Client: What is the target, and where is its site?

Consultant: It is a Clostridium protein annotated as a ferredoxin. The site is a mostly helical surface mixing hydrophobic and charged side chains. All structures and changes in binding here are predictions, not measurements.

Client: Each step mutates the working design, initially this 76-residue minibinder.

Target: MAIVTKTMDPYQAGIYACNRCSQACYECLDVCLNEQDINPKKNCVKILIECAKVCEMAVGLMAMNADFAKDYCKICATICDSCAKECEMVQEEYCQKCAQECTTCAEECNKMSGM

Starting binder: SEDVLDILLVMVPVLQAVGFLTKDQAKDIKDDLKKNVGKLSKEKVAEIVDKYAPNDSFAKPFLVDSYLIADFVFNN

Co-folded model of the target and the binder:
Amino acid sequence: MAIVTKTMDPYQAGIYACNRCSQACYECLDVCLNEQDINPKKNCVKILIECAKVCEMAVGLMAMNADFAKDYCKICATICDSCAKECEMVQEEYCQKCAQECTTCAEECNKMSGM
Amino acid sequence: SEDVLDILLVMVPVLQAVGFLTKDQAKDIKDDLKKNVGKLSKEKVAEIVDKYAPNDSFAKPFLVDSYLIADFVFNN
């Protein structure tokens, strides 16, 4: 349900997933930054930044019902899927939890892109 | 650094795909970012976007913000 208008928003599931994914990516980044050596996780760190930023933009575009929001969601799904795959390669619980949020986000963004 | 540049080079095609940059603008911005890999700053990123997309109101703040987060991550 939309927050301001209190109406059904067809993008609401995608907005929810992108907000969670963006937050999870920044939380995962914070954990990585508190480690002494991020070089073993460098690829994961790069994709986490990309995914977080792309998901933030997706929320805004979907909330505004922008004409290109569907096409953007396809791009967002691709980046979220890549983020999930990179995070899964890191055998740490916090990265695995982030990978789960990114996987869910990719699935919801694919649904939004097909509407 | 090269890590910061790599992130920006992913973000430019995203902006092109959603229509905030034309194909030619995106190419020119990417090429100029590569030339300036050793000199990247928020001011240089903004300058490069202004050079090729002077009437843009969205791509510049998005790329500058992406730079700041990437710079914080890799240079702090």

Is the target predicted to be bound less tightly with leucine in place of Phe62 and isoleucine in place of Phe74?

Consultant: Yes, far less tightly, by prediction. Both rings sit on binder helix 4, Phe62 against target Lys53 and Met57, Phe74 against target Ile38, Val45 and Lys46. The variant has no reliable placement; smaller side chains may cover these surfaces poorly.

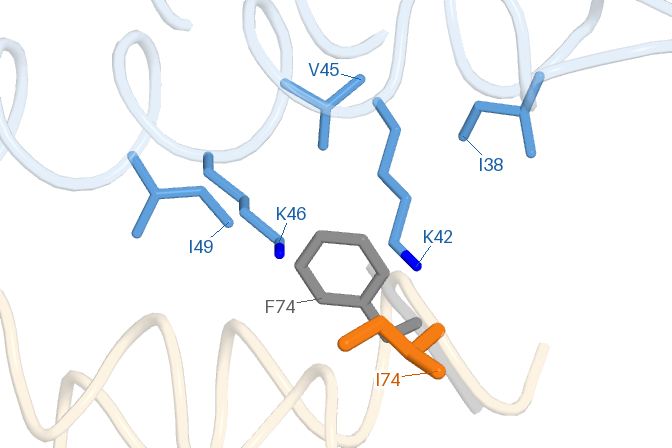
Isoleucine in place of Phe74 near target Ile38, Val45 and Lys46, with the old side chain gray, the new orange and target residues blue. These views use one predicted model apiece and draw its polar contacts as dashes; the description keeps to bonds found in a majority of the models.

Client: Do tyrosine in place of Phe20 and valine in place of Ala70 weaken or strengthen the modelled grip?

Consultant: They weaken the predicted grip. Binder Phe20, in a loop, rests on target Phe68, while binder Ala70 grazes target Ile49. The added hydroxyl or bulk may fit badly, but the new arrangement is too uncertain to tell.

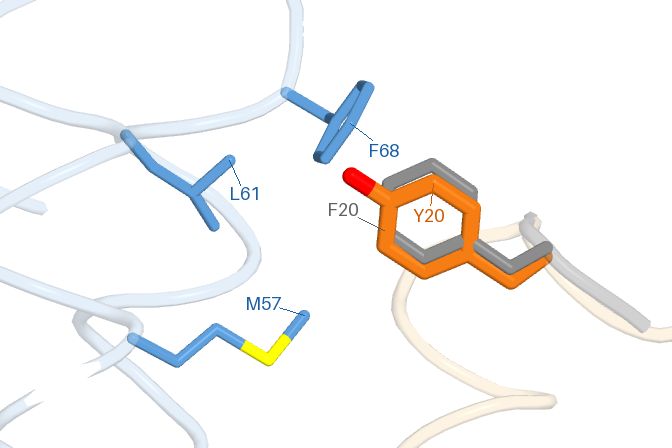
Tyrosine in place of Phe20, with target Met57, Leu61 and Phe68.

Client: Are asparagine in place of Ile7 and phenylalanine in place of Val18 expected to compromise recognition?

Consultant: Yes, predicted recognition is severely compromised. On binder helix 1, Ile7 lies against target Lys46, Ile49 and Glu50, and Val18 against target Tyr72. No dependable complex emerges, perhaps from lost hydrophobic contact, crowding by the ring, or both.

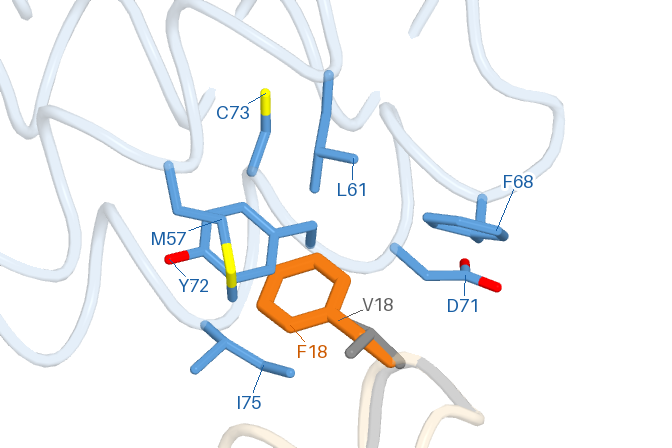
Phenylalanine in place of Val18, overlaid on the earlier pose, with target Phe68 and Tyr72.

Client: Explain how glutamate in place of Lys42 and threonine in place of Ser66 change computed binding.

Consultant: They boost predicted binding, giving a new working design. Binder position 42, on helix 3, has no lasting target contact either way, and threonine brushes target Lys53 as serine did. The contacts leave the gain unexplained.

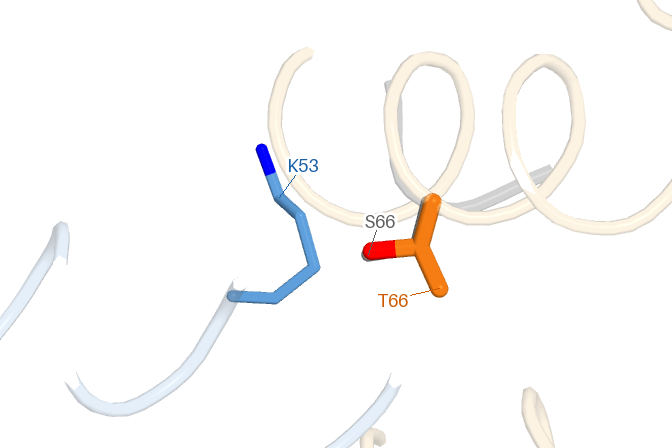
Threonine in place of Ser66, with target Lys53.

Client: Is the target expected to be bound less tightly with alanine in place of Ile7 and arginine in place of Asp65?

Consultant: Yes, much less tightly, as modelled, with no trustworthy pose. Alanine lacks isoleucine's reach toward target Ile49. Binder Asp65 forms a salt bridge with target Lys53, which arginine would probably repel. Either mutation could be responsible.

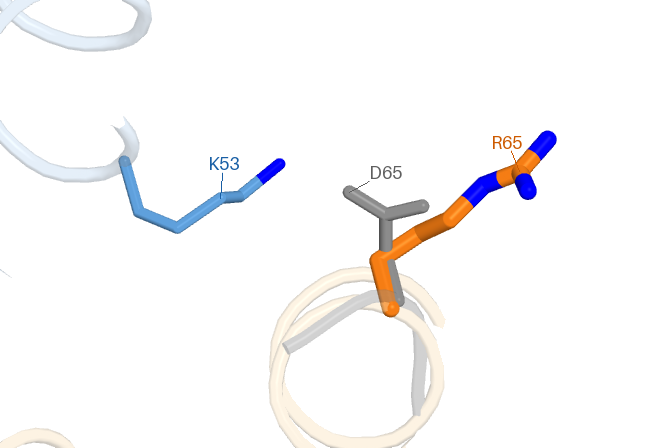
Arginine in place of Asp65, overlaid on the earlier pose, with target Lys53.

Client: Do glutamine in place of Ile69 and leucine in place of Phe74 weaken or strengthen the predicted grip?

Consultant: They weaken the modelled grip. The glutamine hydrogen-bonds to target Tyr26 but gives up isoleucine's contact with target Ile49. The leucine only skims target Ile38 and Val45, where the ring sat firmly. The hydrogen bond seems poor compensation for lost packing.

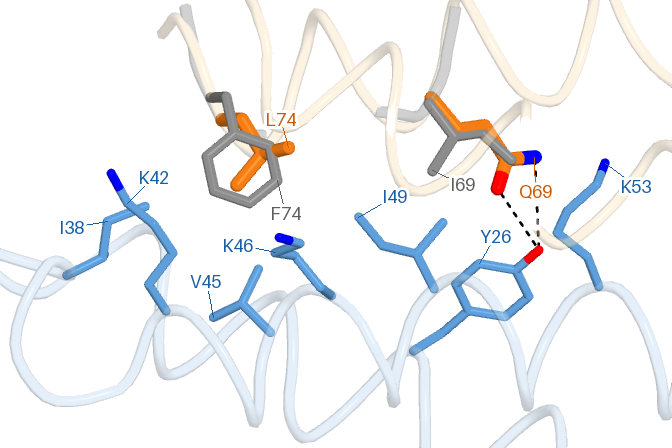
Leucine in place of Phe74 and glutamine in place of Ile69, with target Tyr26, Ile38, Val45 and Ile49.

Client: Is modelled recognition compromised by threonine in place of Val14, glutamine in place of Ala17, serine in place of Val18 and isoleucine in place of Lys44?

Consultant: No, predicted recognition is essentially unaffected, so the working design stands. Binder Thr14 keeps contact with target Ile75, binder Gln17 leans on it more than alanine did, and binder Ser18 still meets target Tyr72. Binder position 44 stays off the interface. This end of helix 1 apparently tolerates neutral polar groups.

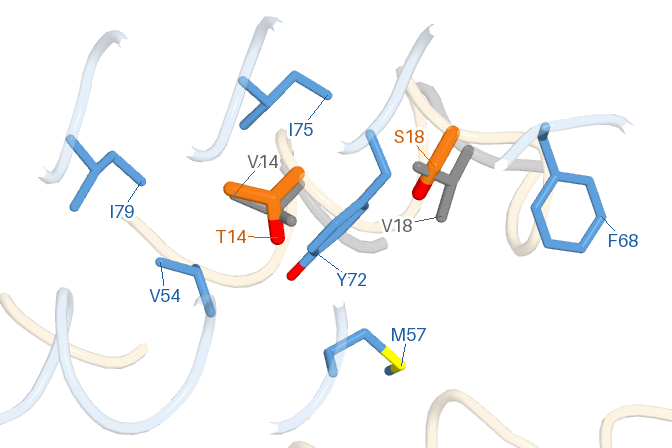
Threonine in place of Val14 and serine in place of Val18, with target Tyr72 and Ile75.

Client: Explain how phenylalanine in place of Met11 and isoleucine in place of Val73 change modelled binding.

Consultant: They erode predicted binding. Both keep their old neighbors, with binder Phe11 adding target Lys53 and binder Ile73 adding target Leu29. However, binder Ile69 loses target Ile49, so the extra bulk may displace existing packing.

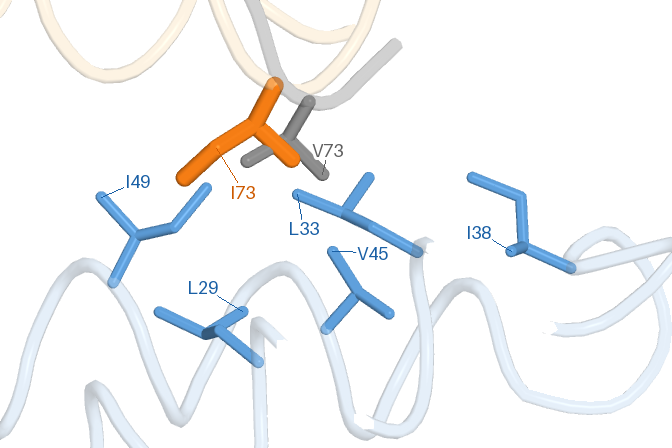
Isoleucine in place of Val73, with target Leu29, Leu33 and Ile49.

Client: Is the target predicted to be bound less tightly with glycine in place of Val18 and leucine in place of Ile69?

Consultant: No, more tightly by prediction, and both mutations carry forward. The leucine retains target Tyr26, Ile49 and Lys53. The glycine scarcely reaches target Tyr72, but binder Val14 now meets that ring and target Val54. Helix 1 may settle closer, though neither mutation is tested alone.

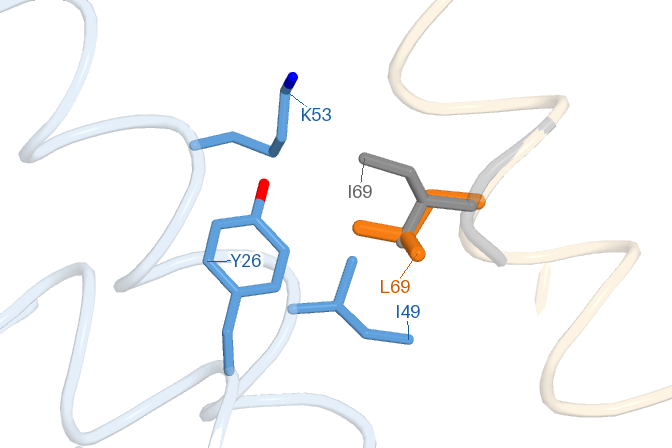
Leucine in place of Ile69, with target Tyr26, Ile49 and Lys53.

Client: Do leucine in place of Ile7, leucine in place of Val10, phenylalanine in place of Met11 and tryptophan in place of Phe74 weaken or strengthen the predicted grip?

Consultant: They greatly weaken the computed grip. The original helix 1 residues all touch target Glu50, while binder Phe74 lies along target Val45 and Lys46. No convincing pose remains, suggesting that hydrophobic replacements also need the appropriate shape.

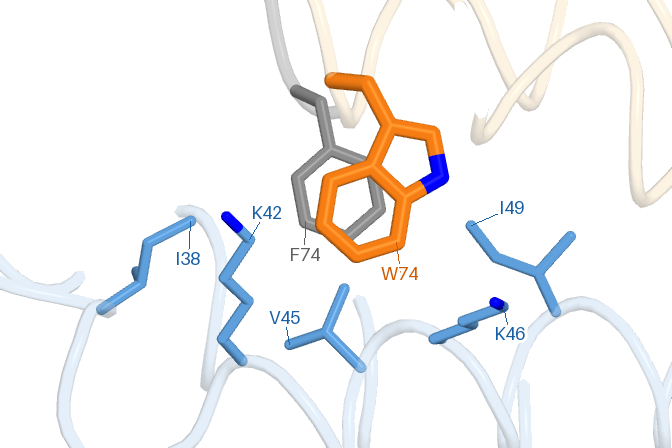
Tryptophan in place of Phe74, with target Ile38, Val45 and Lys46.

Client: Are leucine in place of Ala17 and glutamate in place of Asp65 expected to compromise recognition?

Consultant: Yes, modelled recognition suffers. The leucine still touches target Ile75, and the glutamate preserves the bridge to target Lys53. But binder Ile7 loses target Glu50 and binder Val14 loses target Ile75, hinting that helix 1 shifts.

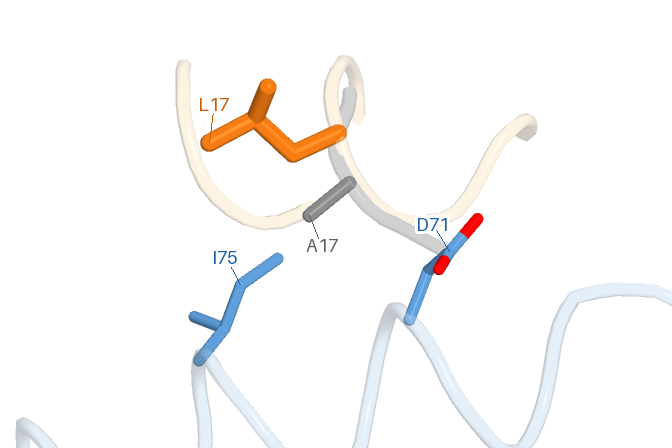
Leucine in place of Ala17, with target Asp71 and Ile75.

Client: Explain how alanine in place of Val14, glycine in place of Asn55, glutamate in place of Asp65 and alanine in place of Val73 change computed binding.

Consultant: They boost predicted binding and join the working design. Binder Ala14 touches target Val54, Tyr72 and Ile75 more lightly than valine, while binder Ala17 gains Tyr72. Binder Ala73 keeps target Leu33 but releases Ile49. The salt bridge persists, and binder loop position 55 stays clear of the target. Smaller side chains may let the helices seat better.

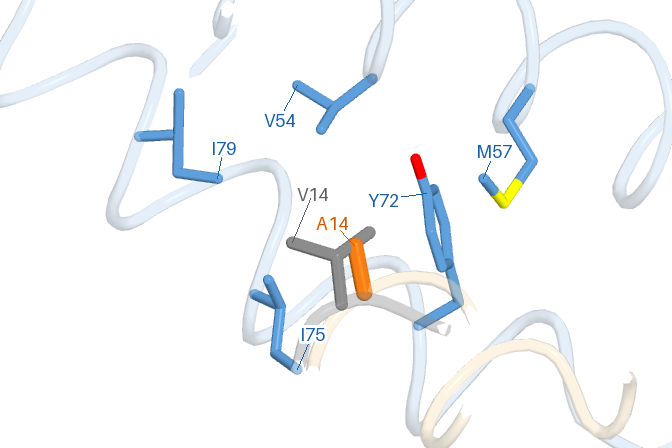
Alanine in place of Val14, with target Val54, Tyr72 and Ile75.

Client: Is the target expected to be bound less tightly with threonine in place of Ile7, leucine in place of Pro13, phenylalanine in place of Leu15 and leucine in place of Phe72?

Consultant: Yes, far less tightly, as modelled. The threonine holds target Ile49 but loses Lys46 and Glu50. Binder Leu72 lets go of target Leu33, and binder Leu13 loses proline's faint touch on target Ile75. Binder Phe15 keeps target Met57. Thinner packing plausibly explains the drop.

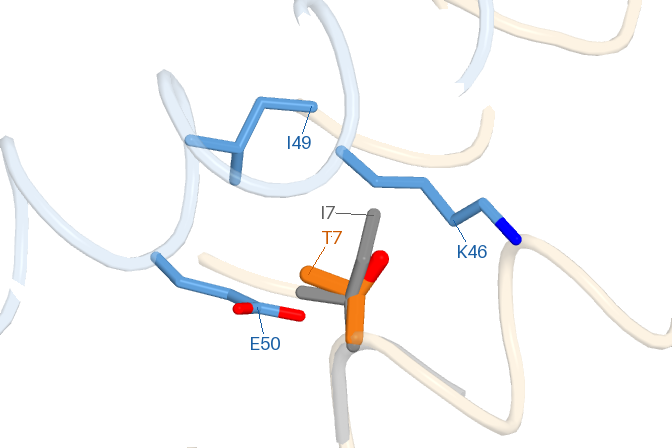
Threonine in place of Ile7, with target Lys46, Ile49 and Glu50.

Client: Do isoleucine in place of Pro13 and serine in place of Asp56 weaken or strengthen the modelled grip?

Consultant: They strengthen the predicted grip, and both are kept. The isoleucine, like proline, just grazes target Ile75, and binder loop position 56 makes no stable contact. Binder Met11 gains target Lys53 as binder Glu65 loses its bridge there. Removing proline might steady helix 1, but the contacts offer little explanation.

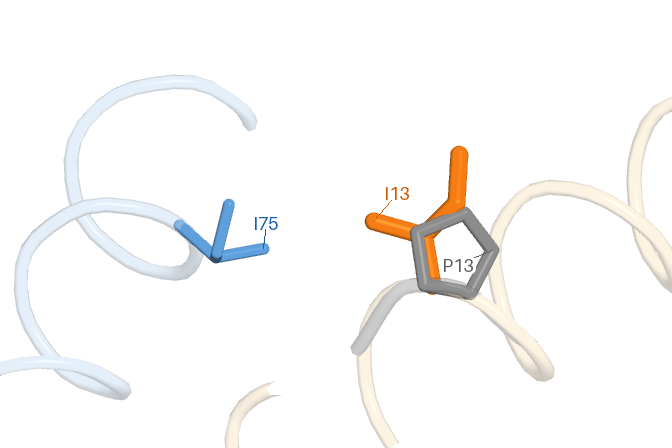
Isoleucine in place of Pro13, with target Ile75.

Client: Are arginine in place of Ile7 and leucine in place of Gly19 expected to compromise recognition?

Consultant: Yes, predicted recognition falls sharply, leaving no credible pose. Arginine would bring positive charge beside target Lys46, where isoleucine packs. Binder Gly19, near target Phe68, may give its loop a shape that leucine cannot adopt.

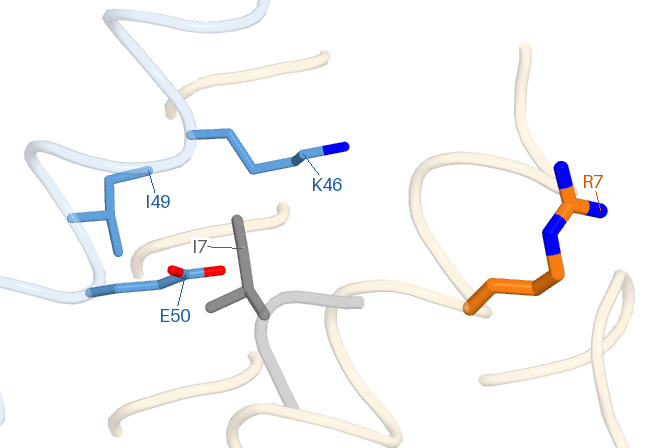
Arginine in place of Ile7, overlaid on the earlier pose, with target Lys46, Ile49 and Glu50.

Client: Explain how arginine in place of Asp6 and threonine in place of Ala14 change modelled binding.

Consultant: They erode predicted binding severely. Binder Asp6 pairs with target Lys46; arginine bridges to target Glu50 instead, but puts like charge beside that lysine. The threonine presses on target Val54 and Tyr72, while binder Ala17 loses Tyr72. Threonine is tolerated here in an earlier step, so the charge reversal is the likelier cause.

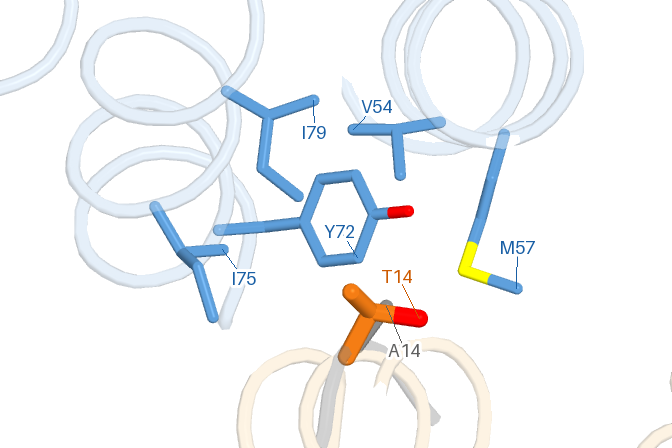
Threonine in place of Ala14, with target Val54 and Tyr72.

Client: Is the target predicted to be bound less tightly with isoleucine in place of Leu15 and glutamate in place of Ala17?

Consultant: Yes, much less tightly, by prediction. The isoleucine hardly reaches target Met57, which leucine packs against. The glutamate keeps target Ile75 but loses Tyr72, and its charge may suit this hydrophobic patch poorly. The bridge from binder Glu65 to target Lys53 returns without rescuing the design.

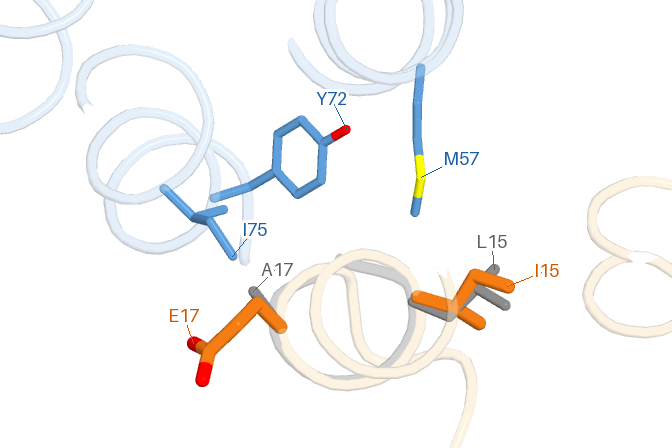
Glutamate in place of Ala17 and isoleucine in place of Leu15, with target Met57, Tyr72 and Ile75.

Client: Which design is best overall?

Consultant: The working design from the step introducing Ile13 and Ser56. It also carries Ala14, Gly18, Glu42, Gly55, Glu65, Thr66, Leu69 and Ala73. Its modelled interface is confident, and its predicted binding far exceeds the start's.

Final binder: SEDVLDILLVMVIALQAGGFLTKDQAKDIKDDLKKNVGKLSEEKVAEIVDKYAPGSSFAKPFLVETYLLADFAFNN

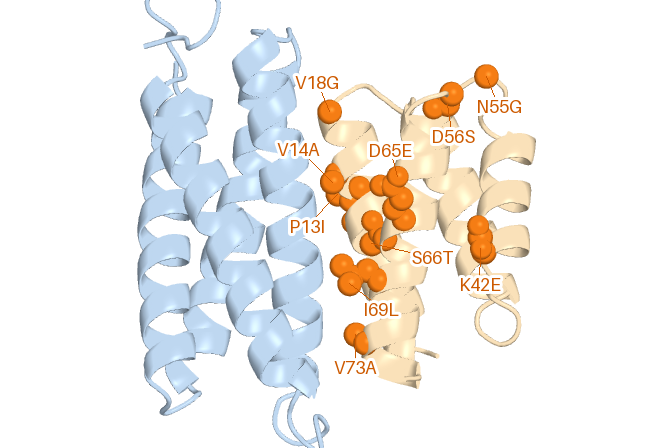
The final complex, with the target pale blue, the binder pale orange and side chains differing from the start as orange spheres.

Client: What does this target want from a binder?

Consultant: The predictions favor hydrophobic packing from helices 1 and 4, flanked by acidic residues. Binder Ile7 and Leu69 cover target Ile49, and binder Met11 covers Val54. Binder Leu15, Phe20, Phe58 and Phe62 gather around target Met57. Binder Phe72 meets target Leu33, and binder Phe74 lies on Val45 and Lys46. Binder Asp3 and Asp6 pair with target Lys46, Asp3 also with Lys42, whereas the bridge to Lys53 appears dispensable.

They also favor small residues at binder positions 14, 17, 18 and 73. They disfavor replacing Ile7 or Phe74, adding bulk indiscriminately, and placing positive charge beside the target's lysines. Because the mutations come in groups, each single-position preference remains an inference.